Mutating a minibinder against a putative phage abortive infection protein

The target is a putative phage abortive infection protein from an unclassified Pseudomonas.

Target sequence: MYSLFRFIDDVEITQKKHLGAVVRSLLSNHELVFIFYNCLSEKGRKFNRFAIEYALFDNLDVELLLNKMHVVHADRATLGGNKVALSLYEVR

Starting binder sequence: SPEEKLRRQEEIVEEISKYLGEEERKELLENFEEVAEIIMPDFSEEEQEELRDFLKSIRKILA

Here is the predicted structure of the unmutated complex.
């Protein structure tokens, strides 16, 4: 998994559209949770642009988070089109 | 359950650690410790204890 993110970071822009679809298909729900929490850290914020560009968290199941209200700690932009996560963000 | 969810995260960390050098392991540990501080107040006392146990396990894996 970590090697996959290093590979994506190295790939030229013209291939990223196709890689985004492949990455989303290869990540389990629990791996998405891992990435979500890592993005909250200062150094992990470098992954925010990938989360936004590839819509990684559109399919994040908030019920798999340790606490679903943890979505409020994320940058709102990284939640993308995840309606459930955004609704929790707004009721905070 | 938070215990089951933390166990799943521990498994992911253990698998990833096989591909990390010393500096990368230190960085990942620092990230987890930082995130734990951010989310700890959102947990009950029992859940906080489980998160602390998780961090002890992560420190051993990434040491």
């Amino acid at each position: 998994m970590y090697s996959l993110f290093r590979f994506i970071d190295d790939v030229e822009i013209t291939q990223k559209k196709h890689l985004g679809a492949v990455v989303r298909s290869l990540l389990s729900n629990h791996e998405l949770v891992f990435i979500f929490y890592n993005c909250l850290s200062e150094k992990g914020r470098k992954f925010n642009r990938f989360a936004i560009e590839y819509a990684l968290f559109d399919n994040l199941d908030v019920e798999l988070l340790l606490n679903k209200m943890h979505v409020v700690h994320a940058d709102r932009a990284t939640l993308g089109g995840n309606k459930v996560a955004l609704s929790l963000y707004e009721v905070r | 359950s938070p215990e089951e969810k933390l166990r799943r995260q521990e498994e992911i960390v253990e698998e990833i650690s096989k591909y990390l050098g010393e500096e990368e392991r230190k960085e990942l540990l620092e990230n987890f410790e930082e995130v734990a501080e951010i989310i700890m107040p959102d947990f009950s006392e029992e859940e906080q204890e489980e998160l602390r146990d998780f961090l002890k396990s992560i420190r051993k894996i990434l040491a």

All structures and binding effects described here are computed, and only experiments could confirm them.

Round 1 applies Y19N/E34Y to the starting design, the first reference, and predicted binding is much weaker. Binder Tyr19 has no steady target contact, whereas Glu34, in helix 2, lies against target Ser41 and Glu42 and hydrogen bonds to the Glu42 backbone despite their like charges. The variant cannot be placed reliably, so disruption at position 34 is only the likelier explanation.

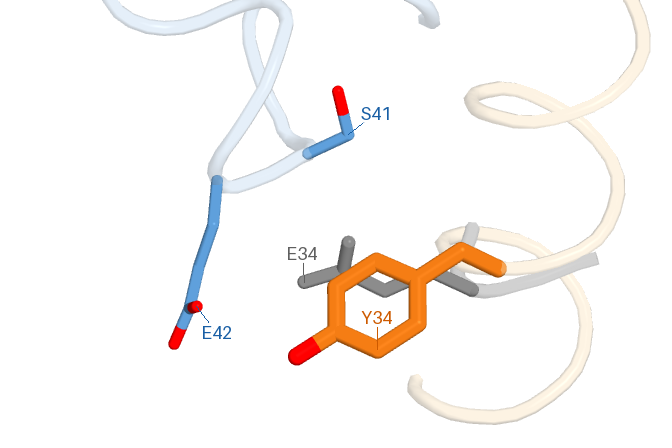
E34Y beside target Ser41 and Glu42, with the old side chain gray, the new one orange and target residues blue. The close-ups each come from a single predicted structure, whose polar contacts are dashed; some don't hold up in repeat predictions, and the text doesn't count them.

In round 2, R8L/I38G is predicted to destabilize the complex greatly. In the reference, binder Arg8 in helix 1 rests on target His30, and binder Ile38 in helix 2 on target His73. No dependable pose emerges, but glycine removes a packing side chain and may also loosen the helix.

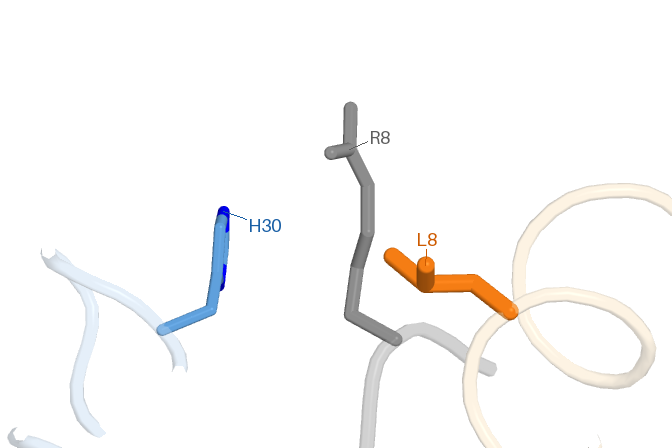
R8L near target His30, with the variant laid onto the reference pose.

Round 3, N31S/V35H, underperforms by a wide margin in silico. Binder Asn31 hydrogen bonds to target Asn38 and touches Ser41, while binder Val35 sits against target Tyr37, Leu40 and Ser41. The new contacts are uncertain, though a larger, polar histidine plausibly fits poorly in the valine's place.

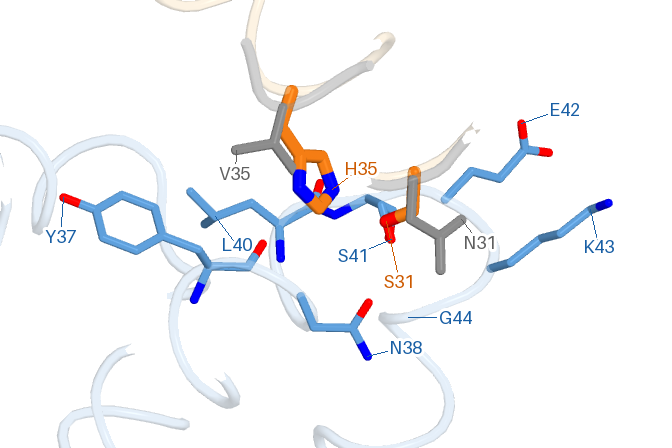
N31S/V35H overlaid on the reference pose, near target Tyr37, Asn38, Leu40 and Ser41.

In round 4, I16L/E24Q is predicted to strengthen binding and becomes the reference. In helix 1, Leu16 keeps the isoleucine's contacts with target Met1 and Phe34 and also reaches Tyr2. Binder Gln24 gives up the glutamate's salt bridge to target Arg6 and finds no steady partner. That bridge appears dispensable, although the gain cannot be assigned to either mutation alone.

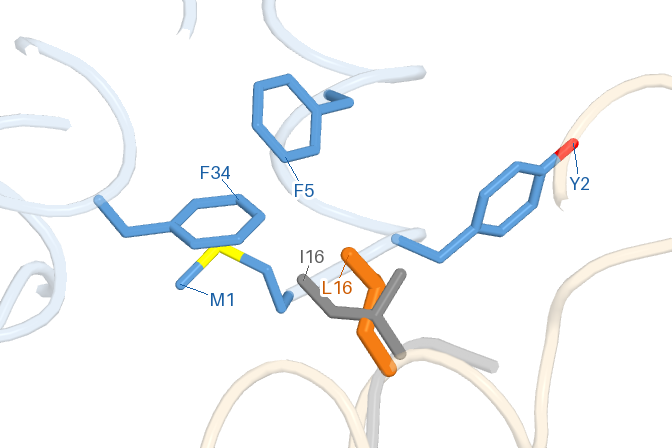
I16L with target Met1, Tyr2, Phe5 and Phe34.

Round 5 introduces K5Y/N31Y, and the model finds this variant far less likely to bind. Binder Lys5, early in helix 1, hydrogen bonds to the backbone of target Glu63 and Leu65 and lies along Leu64, Leu65 and Leu66. Bulky tyrosines may disrupt both this arrangement and the bond from binder Asn31 to target Asn38, but there is no reliable pose to inspect.

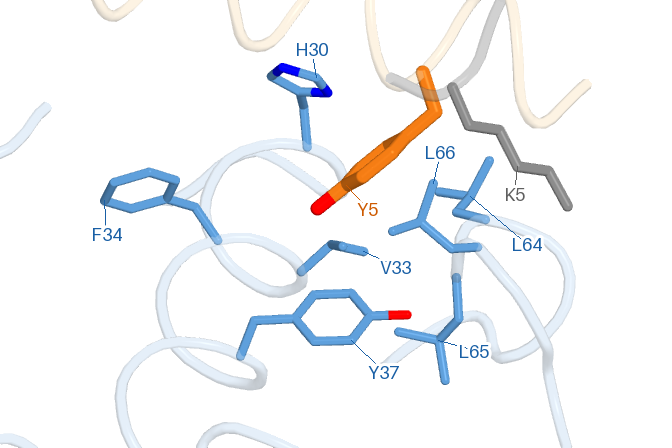
K5Y among target His30, Val33, Phe34, Tyr37 and Leu64 to Leu66.

With E15R/L16I in round 6, predicted binding is stronger, and the variant becomes the reference. Binder Glu15 has no steady contact, but Arg15 forms a salt bridge with target Glu31. The restored Ile16 touches only target Phe34, and binder Asn31 gains a hydrogen bond to target Ser41. The new charge pair is a plausible cause, though it is not tested alone.

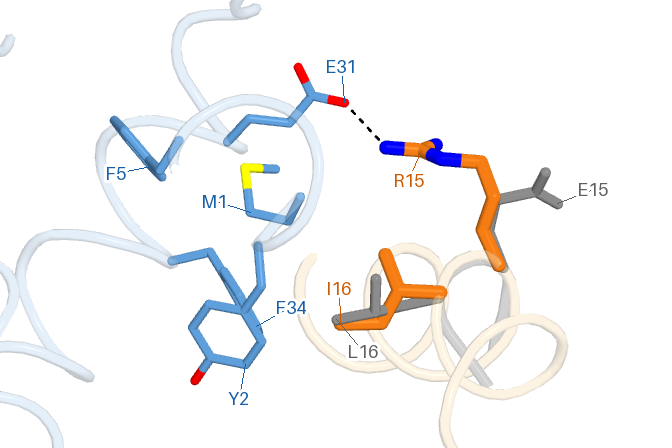
E15R/L16I with target Met1, Tyr2, Phe5, Glu31 and Phe34.

Round 7, I16N/V35I, is predicted to weaken binding. Binder residue 16 leaves target Phe34 for Ser3. Binder Ile35 keeps target Tyr37 and Ser41 but trades Leu40 for Asn38, and binder Asn31 loses its bond to Ser41. The cost may come from lost nonpolar cover on Phe34, extra bulk at position 35, or both.

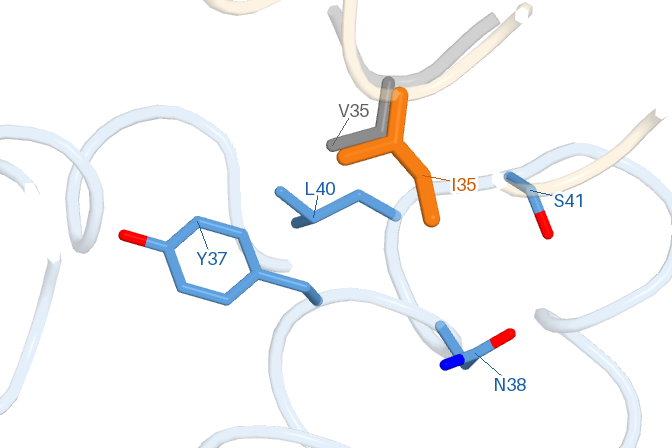
V35I against target Tyr37, Asn38, Leu40 and Ser41.

In round 8, K5Y/E27Q greatly underperforms the reference in silico. Binder Glu27, in helix 2, contacts target Lys43 and pairs with Lys46 in a salt bridge that neutral glutamine cannot form. Binder Lys5 is replaced at the same time, and the variant's placement is too uncertain to separate the effects.

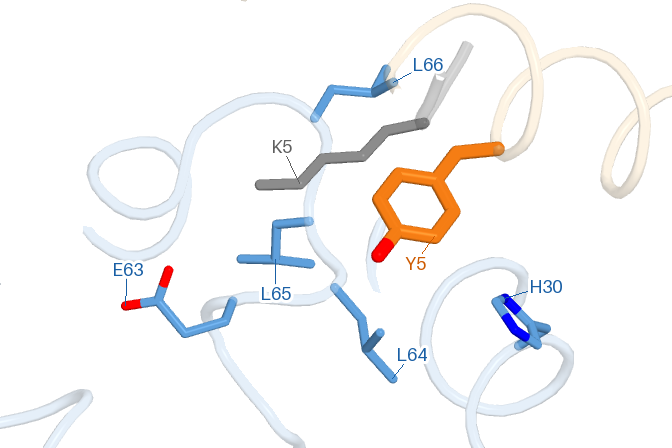
K5Y near target His30 and Glu63 to Leu66.

Predicted binding is much weaker with Q9W/R15N in round 9. Binder Gln9 hydrogen bonds to the backbone of target His30 and touches Phe34, whereas Trp9 lies against target Val33, Tyr37 and Leu66. Binder Asn15 loses the salt bridge to target Glu31, and the bond from binder Asn31 to target Ser41 also disappears. The new hydrophobic contacts apparently do not repay these polar losses.

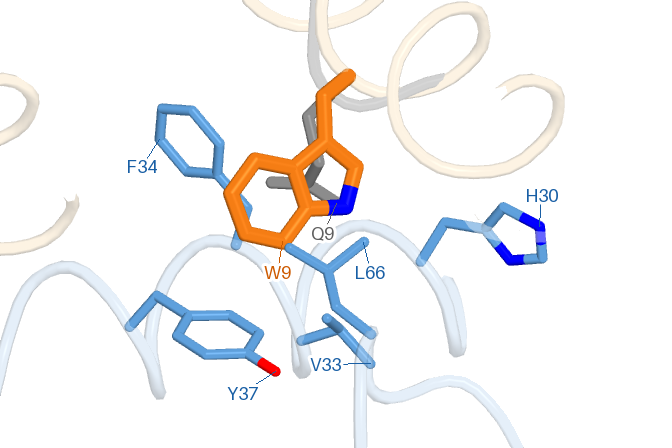
Q9W among target His30, Val33, Phe34, Tyr37 and Leu66.

Round 10 tests I12F/L20W, which is predicted to destabilize the complex severely. In helix 1, Phe12 retains the isoleucine's contacts with target Glu31 and Phe34 but loses His30. In the binder's loop, Trp20 rests on target Tyr2, which Leu20 only grazes. Farther away, binder Asp42 loses a hydrogen bond to target His70, suggesting that the larger rings shift how the binder sits.

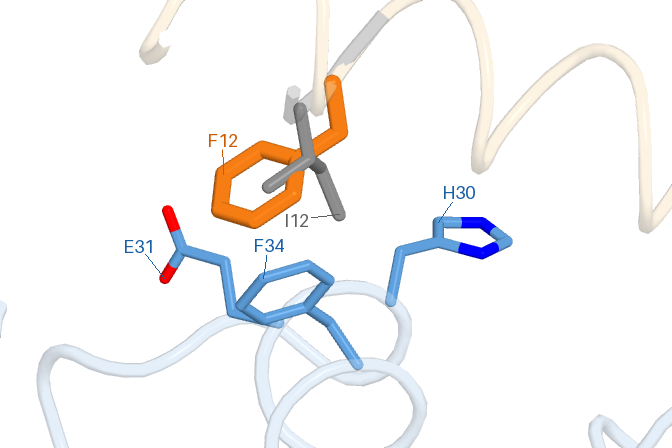
I12F with target His30, Glu31 and Phe34.

In round 11, E10V/F43L outperforms the reference in silico and replaces it. Binder position 10 has no steady target contact before or after. Leu43, just beyond helix 2, touches target Leu66 and His70 as the phenylalanine does. Binder Asp42 gains a backbone hydrogen bond to target Asn67 and loses its bond to His70, while binder Asn31 loses its bond to target Ser41. These exchanges do not clearly explain the gain.

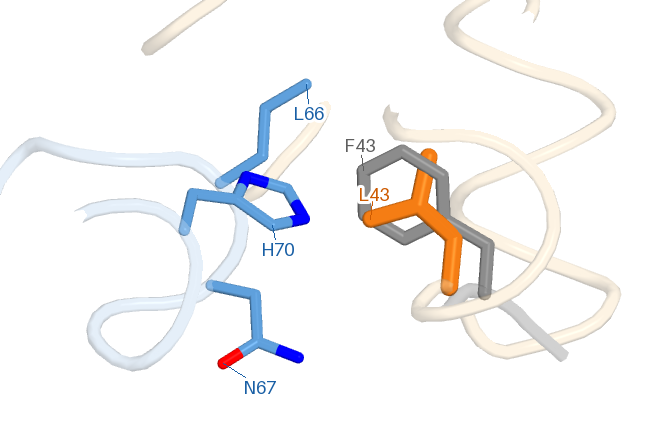
F43L beside target Leu66, Asn67 and His70.

F32I/V35H, in round 12, is far less likely to bind, by the model. It removes the aromatic ring that binder Phe32 sets against target Phe34 and again replaces the valine facing target Tyr37, Leu40 and Ser41. As in round 3, no trustworthy pose results, which casts suspicion on the histidine without isolating it.

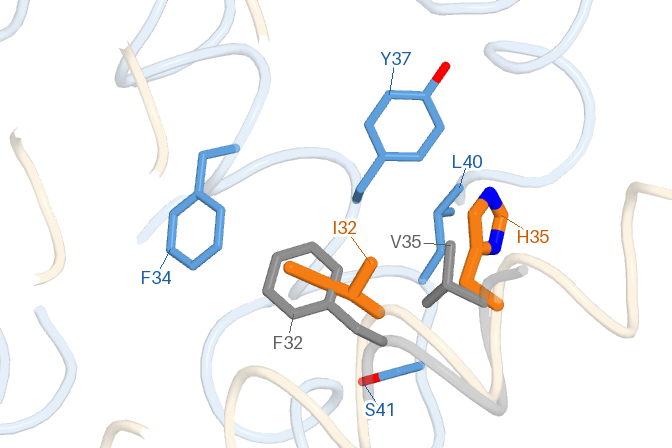
F32I/V35H with target Phe34, Tyr37, Leu40 and Ser41.

Round 13, E34K/I39T, is predicted to weaken binding sharply. Lysine at binder position 34 could in principle relieve repulsion from target Glu42, but it may forfeit the glutamate's bond to that residue's backbone. Threonine offers less nonpolar surface where binder Ile39 meets target Tyr37 and His70. Both readings are tentative, since the variant has no well-defined pose.

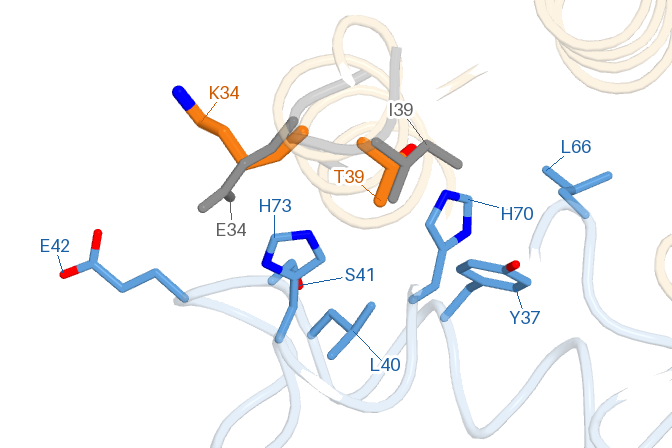
E34K/I39T near target Tyr37, Ser41, Glu42 and His70.

In round 14, I16L/E22R leaves predicted binding essentially unchanged, and the reference stays. Binder Leu16 touches only target Phe34, as Ile16 does, and binder position 22 has no steady contact with either side chain. Leucine and isoleucine therefore seem roughly interchangeable here.

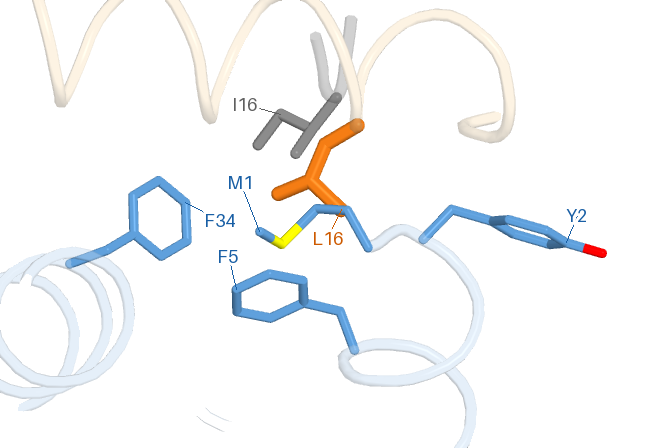
I16L beside target Met1, Tyr2, Phe5 and Phe34.

Round 15 combines K5Y/N31S, and predicted binding is far weaker. Binder Tyr5 lies on target Val33, Tyr37 and Leu66, without the lysine's bonds to the Glu63 and Leu65 backbone. Binder Ser31 hydrogen bonds to target Asn38 and Ser41. Elsewhere, binder Val13 reaches target Phe34, but binder Glu27 and Leu43 lose target Lys46 and His70, respectively. Because serine preserves local hydrogen bonding, loss of the lysine is the likelier cause.

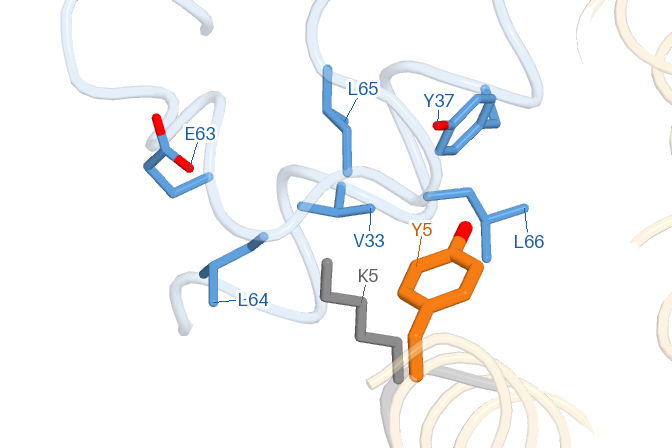
K5Y with target Val33, Tyr37 and Glu63 to Leu66.

In round 16, K5Q/I12A underperforms heavily in silico. Glutamine is shorter than lysine and uncharged, so it may hold the backbone of target Glu63 and Leu65 poorly. Alanine offers little of the surface that binder Ile12 lays on target His30, Glu31 and Phe34. The variant yields no reliable structure to confirm either idea.

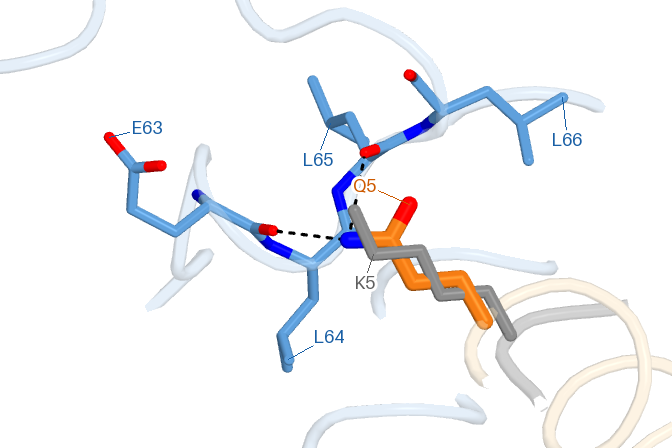
K5Q beside target Glu63, Leu64, Leu65 and Leu66.

The best design is the round 11 variant, which carries E10V/E15R/E24Q/F43L. It has a confidently modelled interface and much stronger predicted binding than the starting design.

Final binder sequence: SPEEKLRRQVEIVERISKYLGEEQRKELLENFEEVAEIIMPDLSEEEQEELRDFLKSIRKILA

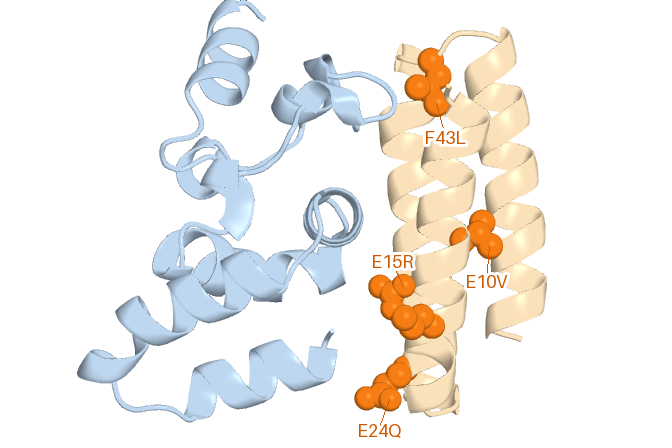
The final complex, with the target pale blue, the binder pale orange and side chains that differ from the start as orange spheres.

The predictions favor a binder that covers target Phe34 and Tyr37 with closely fitting nonpolar side chains: isoleucine at 12, isoleucine or leucine at 16, phenylalanine at 32, valine at 35 and isoleucine at 39. Binder Ile38 and Leu43 extend this cover to target His73, His70 and Leu66. They also favor hydrogen bonds to the target backbone from binder Lys5, Gln9 and Glu34, and a small polar residue at 31 facing target Asn38. Complementary charges complete the interface, with binder Arg15 at target Glu31 and binder Glu27 and Glu30 at target Lys46 and Lys43.

Because the mutations come in pairs, individual penalties are inferred. The predictions most consistently disfavor replacing binder Lys5 or placing histidine at 35. They also argue against large aromatics at binder positions 9, 12, 31 and 34, and against very small or polar residues in place of the isoleucines at 12, 16, 38 and 39.